The target is Hsp15, a ribosome-associated heat shock protein from Sphingomonas. Its binding site is a surface of helices and loops, rich in arginine. The starting design is a 78-residue minibinder with three helices.

Target sequence: MAEATMRLDRFLWFARLAKTRTVAQELAATGRLRCDGRLVEKAAAAIRVGNVLTFAAHGRVRTVRVDALPPRRGPAPEARACYTDLTVGTEAPQVANVSQQDPID

Starting design: HMIEEIERIAERADQWLDREAAELRKRSPKAANEMYDLFNKGAEAAVEKAKHGTLEEFRRDMRRLMRDSLAEILRRMQ

Computed backbone of the complex, before any changes:
């Protein structure tokens, strides 16, 4: 029985670790991401549950363990359930949500 | 730069999408799931097009996508 895998770039995008697929592809292709300590050089690299990903995003190094492979890019809670954040000093965000603006400025 | 602005717009679109999908889910979980599929596909296309266009065009495309995708899902629910 083969273990399930998923493309690294798709995982990053579906789990909302990258905000666009373009950024996900760049993270995977430009030598800025390690999977289980090994540098990844291809966006199509296969990942599976249990892999530990370390990458730079928004000027910070993030480390996450893959807990599930999302079948789609769905709601934020589904995305968040796909990994455990191992980054030191990370706090849960608090959301005060009052918006009357066009979400696109 | 342009990529940073595209990411900011995409993040705001995700927040909007989650709010709208939550409202749809109260009536139809299937419609909420379809909304994610429809919007994400269109957003991927808009980002790809933006590589060869302007940020203003991307904002316009995303606003159109937000409006049109929600309208389509609501139409399917009738």
């Amino acid at each position: 029985m083969a273990e399930a895998t998923m493309r690294l770039d798709r995982f990053l995008w579906f789990a909302r670790l990258a905000k666009t697929r373009t950024v996900a592809q760049e993270l995977a292709a430009t030598g800025r991401l390690r999977c289980d300590g090994r540098l990844v050089e291809k966006a199509a690299a296969a990942i599976r549950v249990g892999n530990v990903l370390t990458f730079a995003a928004h000027g910070r190094v993030r480390t996450v363990r893959v807990d599930a492979l999302p079948p789609r890019r769905g709601p934020a809670p589904e995305a968040r359930a796909c990994y455990t954040d191992l980054t030191v000093g990370t706090e849960a965000p608090q959301v005060a949500n009052v918006s009357q603006q066009d979400p696109i400025d | 730069h342009m990529i940073e602005e595209i990411e900011r717009i995409a993040e705001r679109a995700d927040q909007w999408l989650d709010r709208e999908a939550a409202e749809l889910r109260k009536r139809s979980p299937k419609a909420a799931n379809e909304m994610y599929d429809l919007f994400n596909k269109g957003a991927e296309a808009a980002v790809e097009k933006a590589k060869h266009g302007t940020l203003e065009e991307f904002r316009r495309d995303m606003r159109r996508l937000m409006r049109d995708s929600l309208a389509e899902i609501l139409r399917r629910m009738q």

The site includes the target's Trp13 and Arg16, the stretch from Ala18 to Val23, Gln25, His58, and the segment from Arg72 to Ala76. None of these binders has been made or tested, so every structure and outcome is computed. Each variant is built on and compared with the template, the best design up to that point.

## Variant 1

What follows from D37S/K51M in the binder's second helix?

The predicted effect is strongly negative. Asp37 only grazes the target's Arg72 and Ser37 finds no lasting partner, while Met51 rests against the target's Thr22 as Lys51 does. Elsewhere, binder Ile3 gains contact with Thr22, but binder Asp14 no longer lies against the target's Arg16 and binder Arg63 loses its salt bridge to the target's Asp102. Neither change can be blamed individually, and the starting design remains the template.

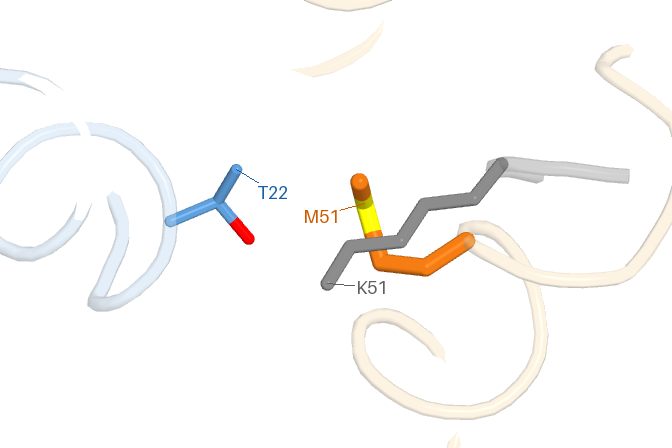
K51M beside the target's Thr22, with the old side chain in gray, the new one in orange and target residues in blue. Only one of the repeated predictions is pictured each time, with dashes for its possible hydrogen bonds; the text follows the consensus of the predictions, so the two can differ.

## Variant 2

How does D14T, in the first helix, fare?

It is a much poorer predicted binder. Asp14 lies against the target's Arg16 and forms a salt bridge with its Arg73, whereas the threonine variant cannot be placed reliably. A neutral, branched side chain probably suits this positive patch less than a carboxylate does.

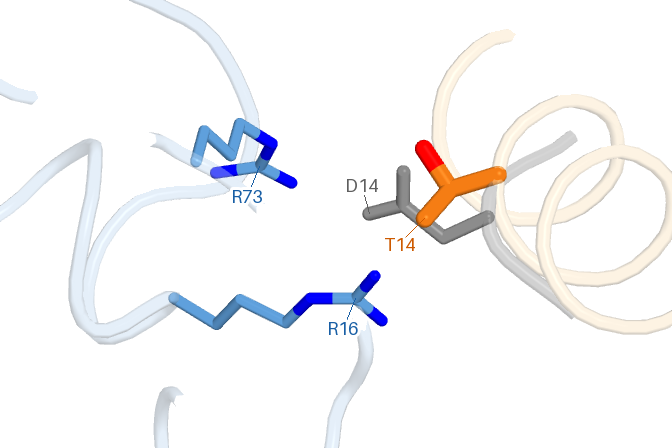
D14T with the target's Arg16 and Arg73.

## Variant 3

What does the charge reversal E7K do in the first helix?

Predicted binding is far weaker. Glu7 rests against the target's Val23, but with lysine the binding mode is uncertain. Adding positive charge opposite an already basic surface may be part of the cost.

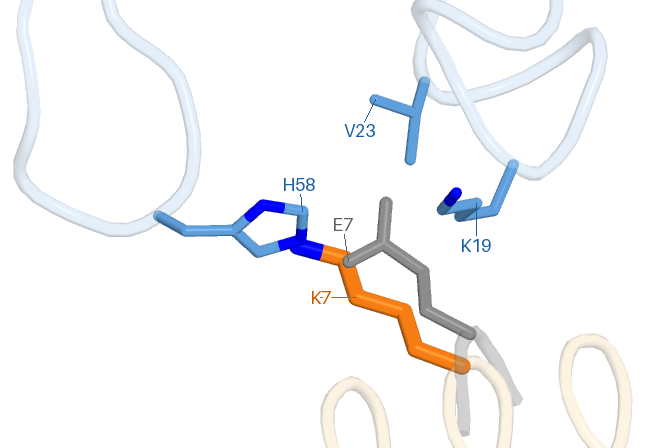
E7K laid onto the template's pose, with the target's Lys19, Val23 and His58.

## Variant 4

How does the second helix respond to N40Y?

The variant comes out about level in the prediction, and the template stays. Asn40 touches the target's Trp13 and Arg73, hydrogen bonding to both the backbone and side chain of the latter. Tyr40 still touches both residues but hydrogen bonds to the target's Arg16 instead, apparently an even trade.

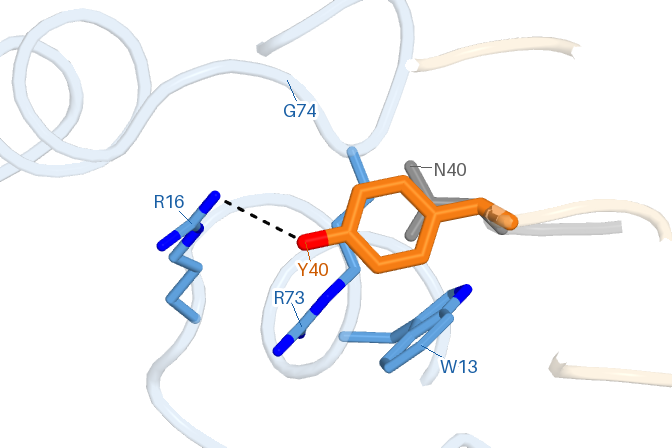
N40Y among the target's Trp13, Arg16, Arg73 and Gly74.

## Variant 5

What about N40F at the same position?

It underperforms badly in silico, with no dependable pose to replace the one in which Asn40 bonds to the target's Arg73. Phenylalanine differs from the tolerated tyrosine only in lacking the hydroxyl, which suggests that this position needs a group able to hydrogen bond.

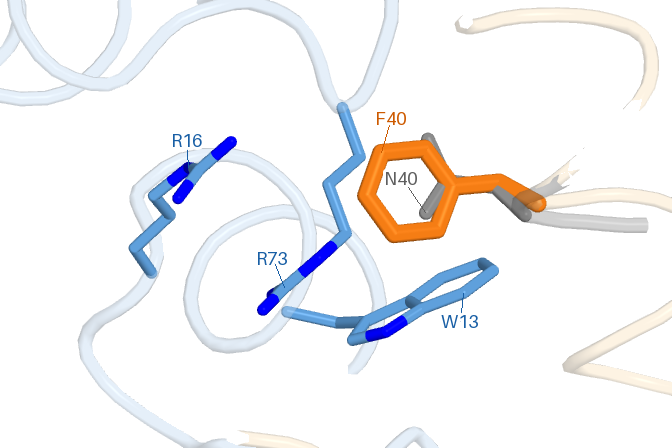
N40F with the target's Trp13, Arg16 and Arg73.

## Variant 6

What comes of E7D/R25K, two charge-preserving changes in the first helix?

The pair comes out far behind in the prediction. In the template, Glu7 meets the target's Val23 and Arg25 brushes its Pro75; the variant's placement is too doubtful to assign contacts. Aspartate may lack the reach of glutamate, though its effect cannot be separated from that of R25K.

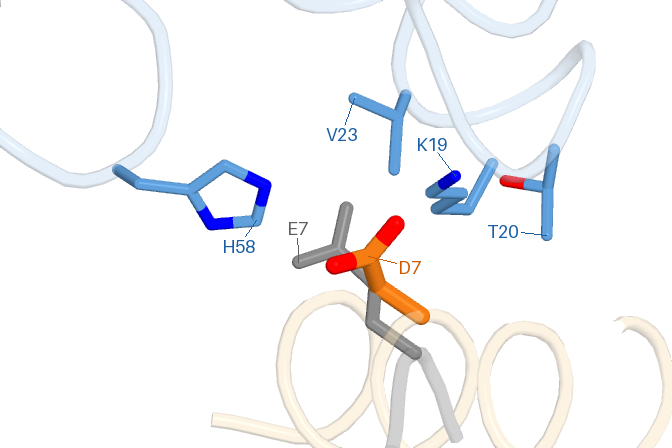
E7D with the target's Lys19, Thr20, Val23 and His58.

## Variant 7

Where does E44Y, in the second helix, leave the design?

It becomes a much poorer predicted binder. Glu44 lies against the target's Trp13 and Arg21 and makes a salt bridge with the arginine. Tyr44 touches both without the bridge. That loss need not be the cause, since a rigid ring may simply fit here less well than a flexible chain.

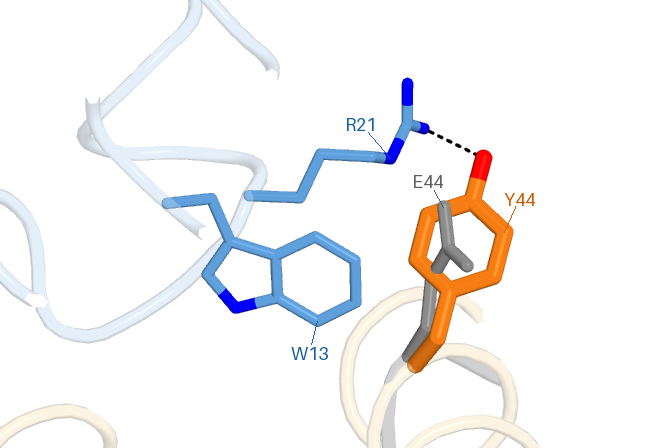
E44Y beside the target's Trp13 and Arg21.

## Variant 8

What is the effect of I6A in the first helix?

The predicted effect is large and negative. Ile6 makes only glancing contact with the target's Thr20, yet the alanine variant has no trustworthy pose. So light a contact hardly explains the result; isoleucine may instead help hold the binder's own helices in place.

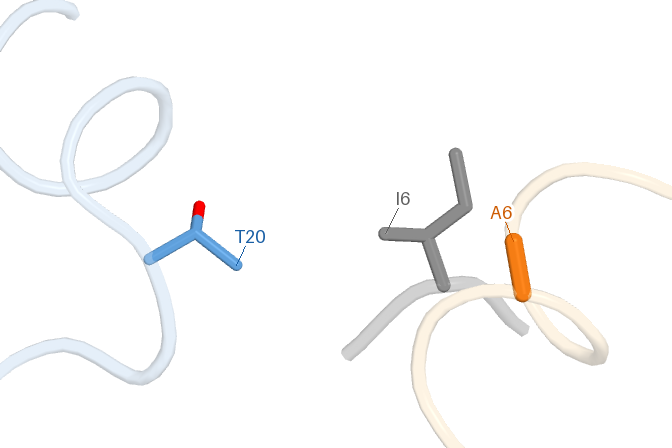
I6A near the target's Thr20.

## Variant 9

How does A10E, in the first helix, compare with the template?

Predicted binding is weaker. Ala10 just reaches the target's Lys19 and Thr20, while Glu10 lies against Thr20, forms a salt bridge with Arg21 and hydrogen bonds to Thr22. However, the pose shifts. Binder Asp37 gains a salt bridge to the target's Arg72, but binder Asp14 loses its close fit with the target's Arg16, and binder Asn40 loses packing and a hydrogen bond with the target's Arg73. The longer side chain seems to gain contacts at the expense of more valuable ones.

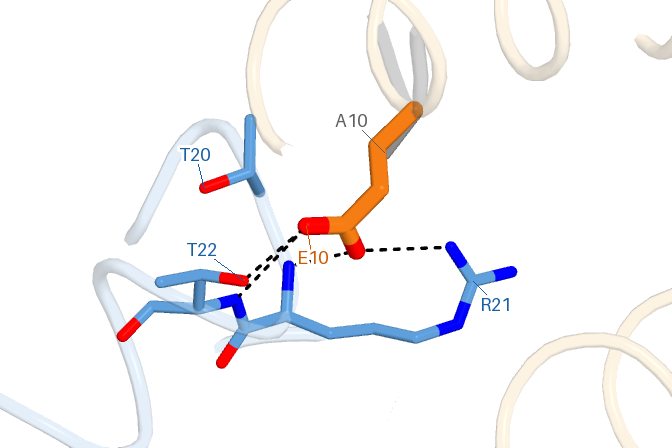
A10E with the target's Thr20, Arg21 and Thr22, the old binder laid onto the new pose.

## Variant 10

What happens with E7V/I9L in the first helix?

The variant underperforms by a wide margin in silico. Glu7 and Ile9 contact the target's Val23 and Ile104 respectively, and their replacements yield no convincing complex. Valine removes both length and charge at position 7, a plausible cause, although I9L could also contribute.

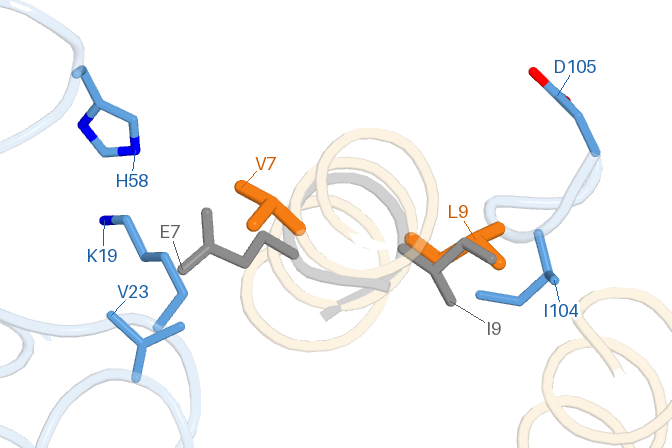
E7V/I9L laid onto the template's pose, with the target's Lys19, Val23, His58, Ile104 and Asp105.

## Variant 11

What does Y36D do in the second helix?

It falls far behind in the prediction. Tyr36 lies over the target's Gly74 and Pro75, and with aspartate the pose is unresolved. Glycine and proline present a shallow surface suited to a flat ring, which a short, charged side chain probably cannot cover.

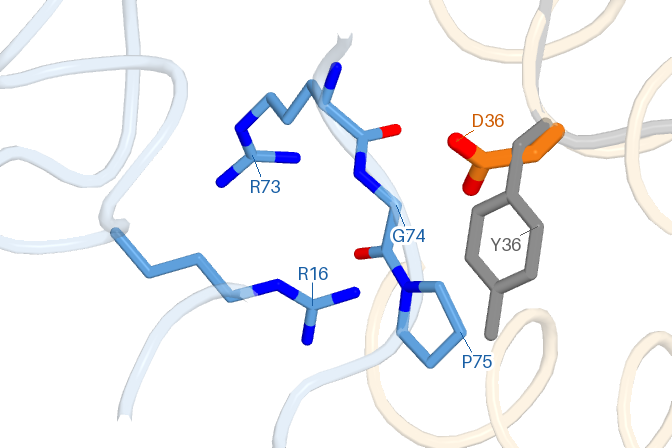
Y36D laid onto the template's pose, with the target's Arg16, Arg73, Gly74 and Pro75.

## Variant 12

How does the longer, positive side chain of Y36R fare?

Predicted binding is much weaker, and the binder's position is uncertain. Arginine apparently cannot stand in for the tyrosine ring over the target's Gly74 and Pro75, and it brings positive charge toward a loop that already carries arginines.

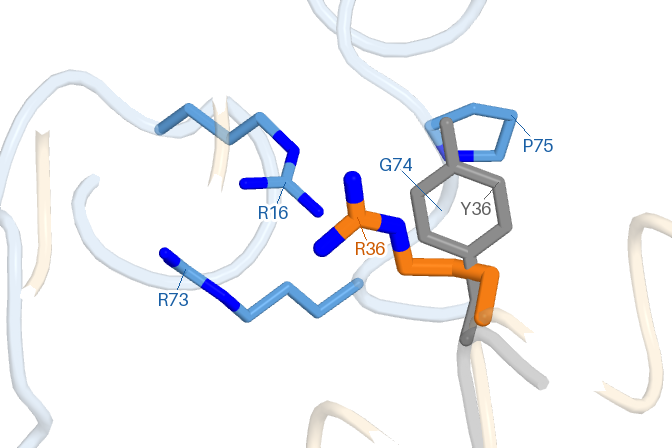
Y36R with the target's Arg16, Arg73, Gly74 and Pro75.

## Variant 13

What results from R59L in the third helix?

The predicted effect is roughly neutral, so the template is retained. Leu59 touches the target's Ile104 just as Arg59 does, while binder Asn40 loses contact with the target's Trp13. The arginine's charge appears to matter little beside this nonpolar partner.

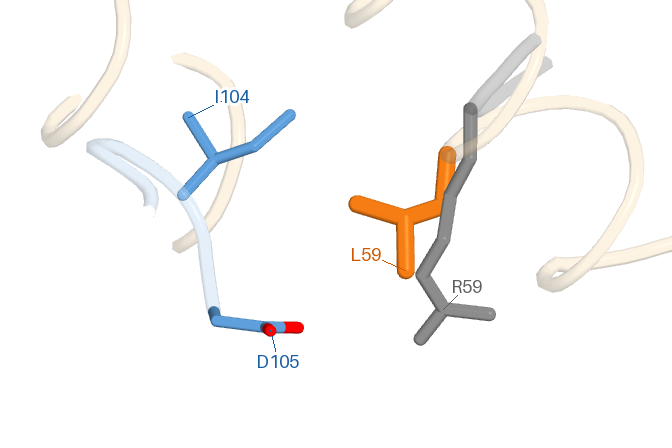
R59L beside the target's Ile104 and Asp105.

## Variant 14

What does D14N, which keeps the side chain's shape, do in the first helix?

It gives a far poorer predicted binder, with no reliable placement. Asparagine is about the size of Asp14 but cannot form its salt bridge to the target's Arg73. Together with D14T, this points to negative charge as the requirement between the target's Arg16 and Arg73.

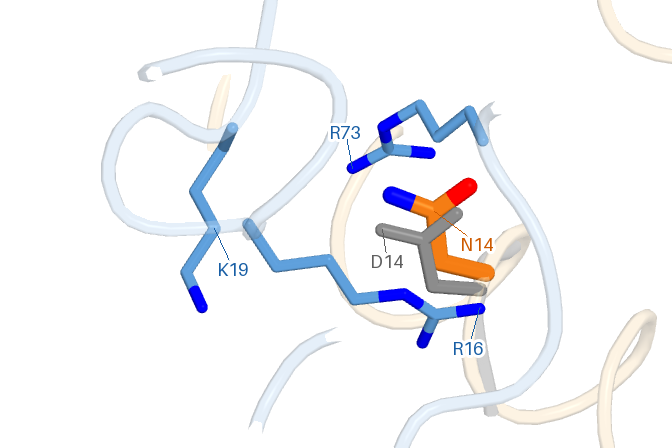
D14N laid onto the template's pose, with the target's Arg16, Lys19 and Arg73.

## Variant 15

How does the nonpolar side chain of Y36M perform in the second helix?

It underperforms heavily in silico, and its pose is doubtful. Methionine is hydrophobic but lacks the broad face that Tyr36 sets against the target's Gly74 and Pro75. With acidic, basic and nonpolar replacements all losing ground, the ring is the likely asset.

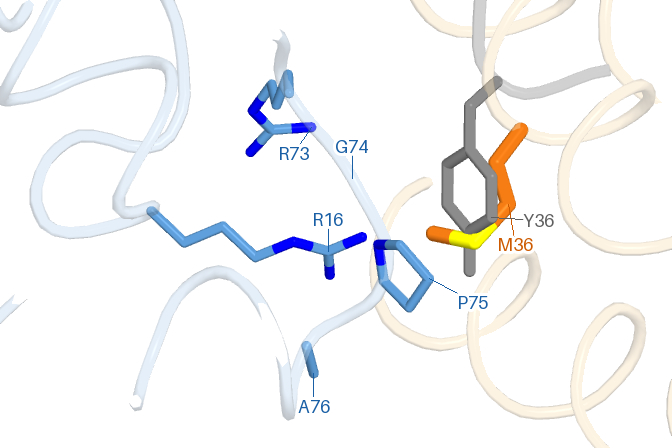
Y36M with the target's Arg16 and its Arg73 to Ala76 segment.

## Variant 16

What is the outcome of I6L/N33F, spanning the first and second helices?

The predicted effect is sharply negative. Leu6 skims the target's Thr20 much as Ile6 does, and Phe33 settles against the target's Arg72, which Asn33 only brushes. Binder Asn40 loses contact with the target's Trp13, but that also happens harmlessly with R59L. The contacts leave the drop unexplained.

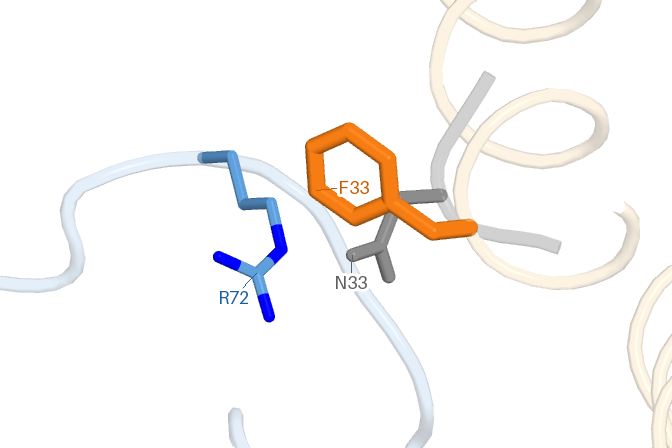
N33F beside the target's Arg72.

## Variant 17

What follows from V47D in the second helix?

It outperforms the template in silico. Val47 rests against the target's Thr20, whereas Asp47 meets its Thr22 and hydrogen bonds to both backbone and side chain. A short carboxylate is well suited to these polar groups, which probably accounts for the gain. Binder Ala10 now sits against the target's Lys19, and binder Lys51 hydrogen bonds to the target's Gln25. The contact from binder Asn40 to target Trp13 disappears, as does the salt bridge from binder Arg63 to target Asp102. V47D is carried forward in the new template.

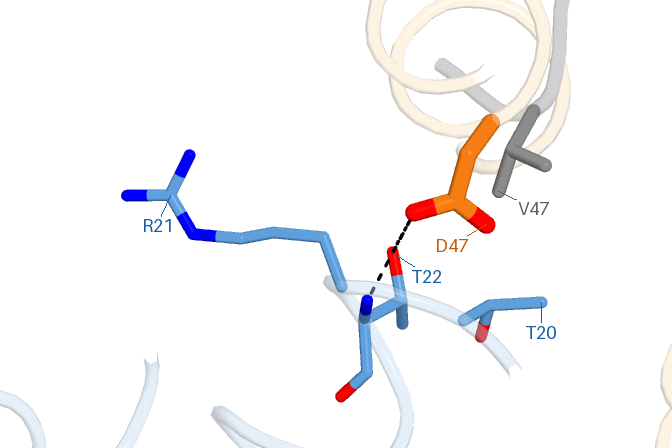
V47D with the target's Thr20, Arg21 and Thr22.

## Variant 18

What does D37E/E44K do in the second helix of this template?

The pair comes out ahead in the prediction. Glu37 has no lasting target contact, where Asp37 grazes the target's Arg72. Lys44 lies along the target's Trp13 and Arg21, replacing the salt bridge from Glu44 to Arg21 with a close approach of like charges, and binder Lys51 loses its bond to the target's Gln25. These contacts do not explain the gain, and neither change can be credited alone. They do suggest that the salt bridge is dispensable. Both changes join V47D in the template.

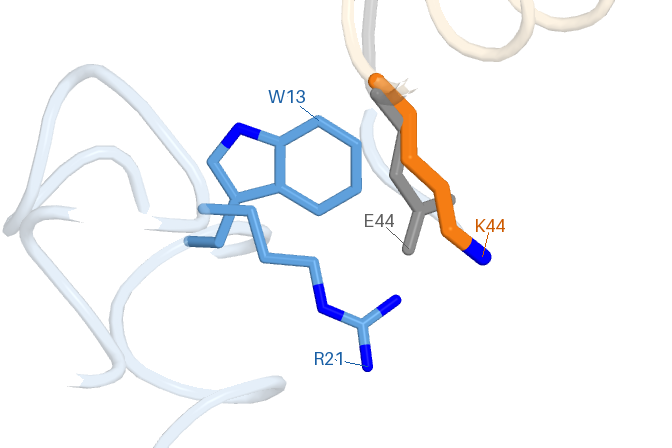
E44K beside the target's Trp13 and Arg21.

## Variant 19

How does A10S/D14T fare in the first helix?

Predicted binding is far weaker, and no pose can be trusted. In the template, Ala10 fits against the target's Lys19, while Asp14 engages its Arg16 and Arg73. D14T is costly by itself on the starting design, so the lost charge could account for this result, leaving the role of serine unknown.

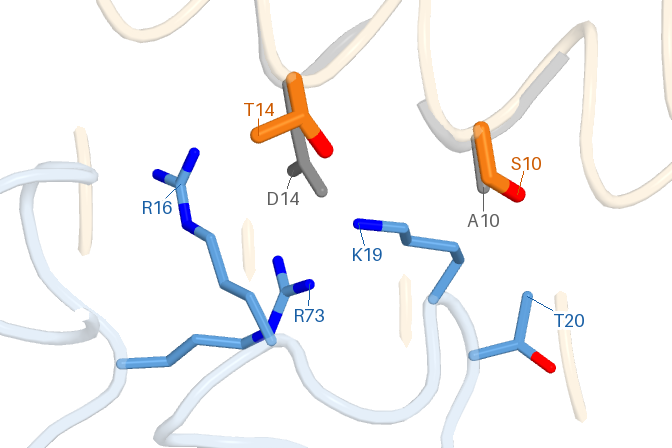
A10S/D14T laid onto the template's pose, with the target's Arg16, Lys19, Thr20 and Arg73.

## The resulting design

The best design overall is variant 18, which carries D37E/E44K/V47D. It is a far better predicted binder than the starting design, and its interface is modelled with confidence.

Final design: HMIEEIERIAERADQWLDREAAELRKRSPKAANEMYELFNKGAKAADEKAKHGTLEEFRRDMRRLMRDSLAEILRRMQ

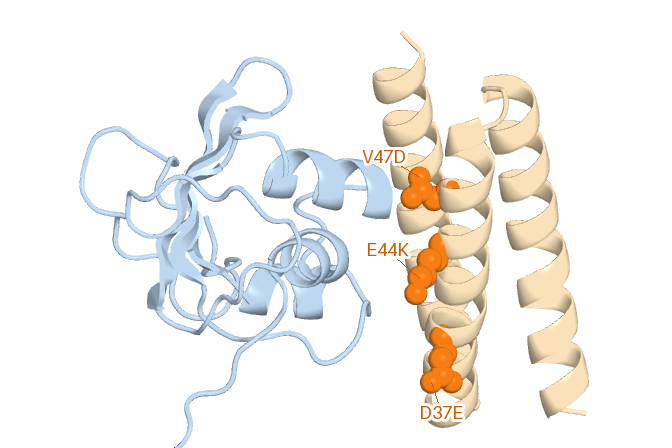
The whole final complex, with the target in pale blue, the binder in pale orange and the side chains that differ from the start as orange spheres.

## What the target favors

The predictions favor an interface built on the binder's first two helices; contacts with the target's C-terminal tail do not persist in the final model. On the first helix, they favor an acidic Asp14 beside the target's Arg16 and Arg73, accompanied by binder Asp18, which forms a salt bridge with Arg16. Glu7 supplies a long acidic side chain that lies against the target's Lys19 and Val23 and hydrogen bonds to its His58. Position 10 seems best kept small, and Ile6 is worth retaining despite its light contact.

On the second helix, the predictions favor the ring of Tyr36 over the target's Gly74 and Pro75, a side chain able to hydrogen bond at position 40, and a short carboxylate at position 47 facing the target's Thr22. Position 44 appears to suit a long, flexible chain against the target's Trp13 and Arg21, without needing to be acidic.

The predictions disfavor neutralizing position 14, reversing the charge at 7, removing the ring at 36, and placing phenylalanine at 40 or tyrosine at 44. They also caution against adding contacts that displace the binder from the target's Arg16 and Arg73.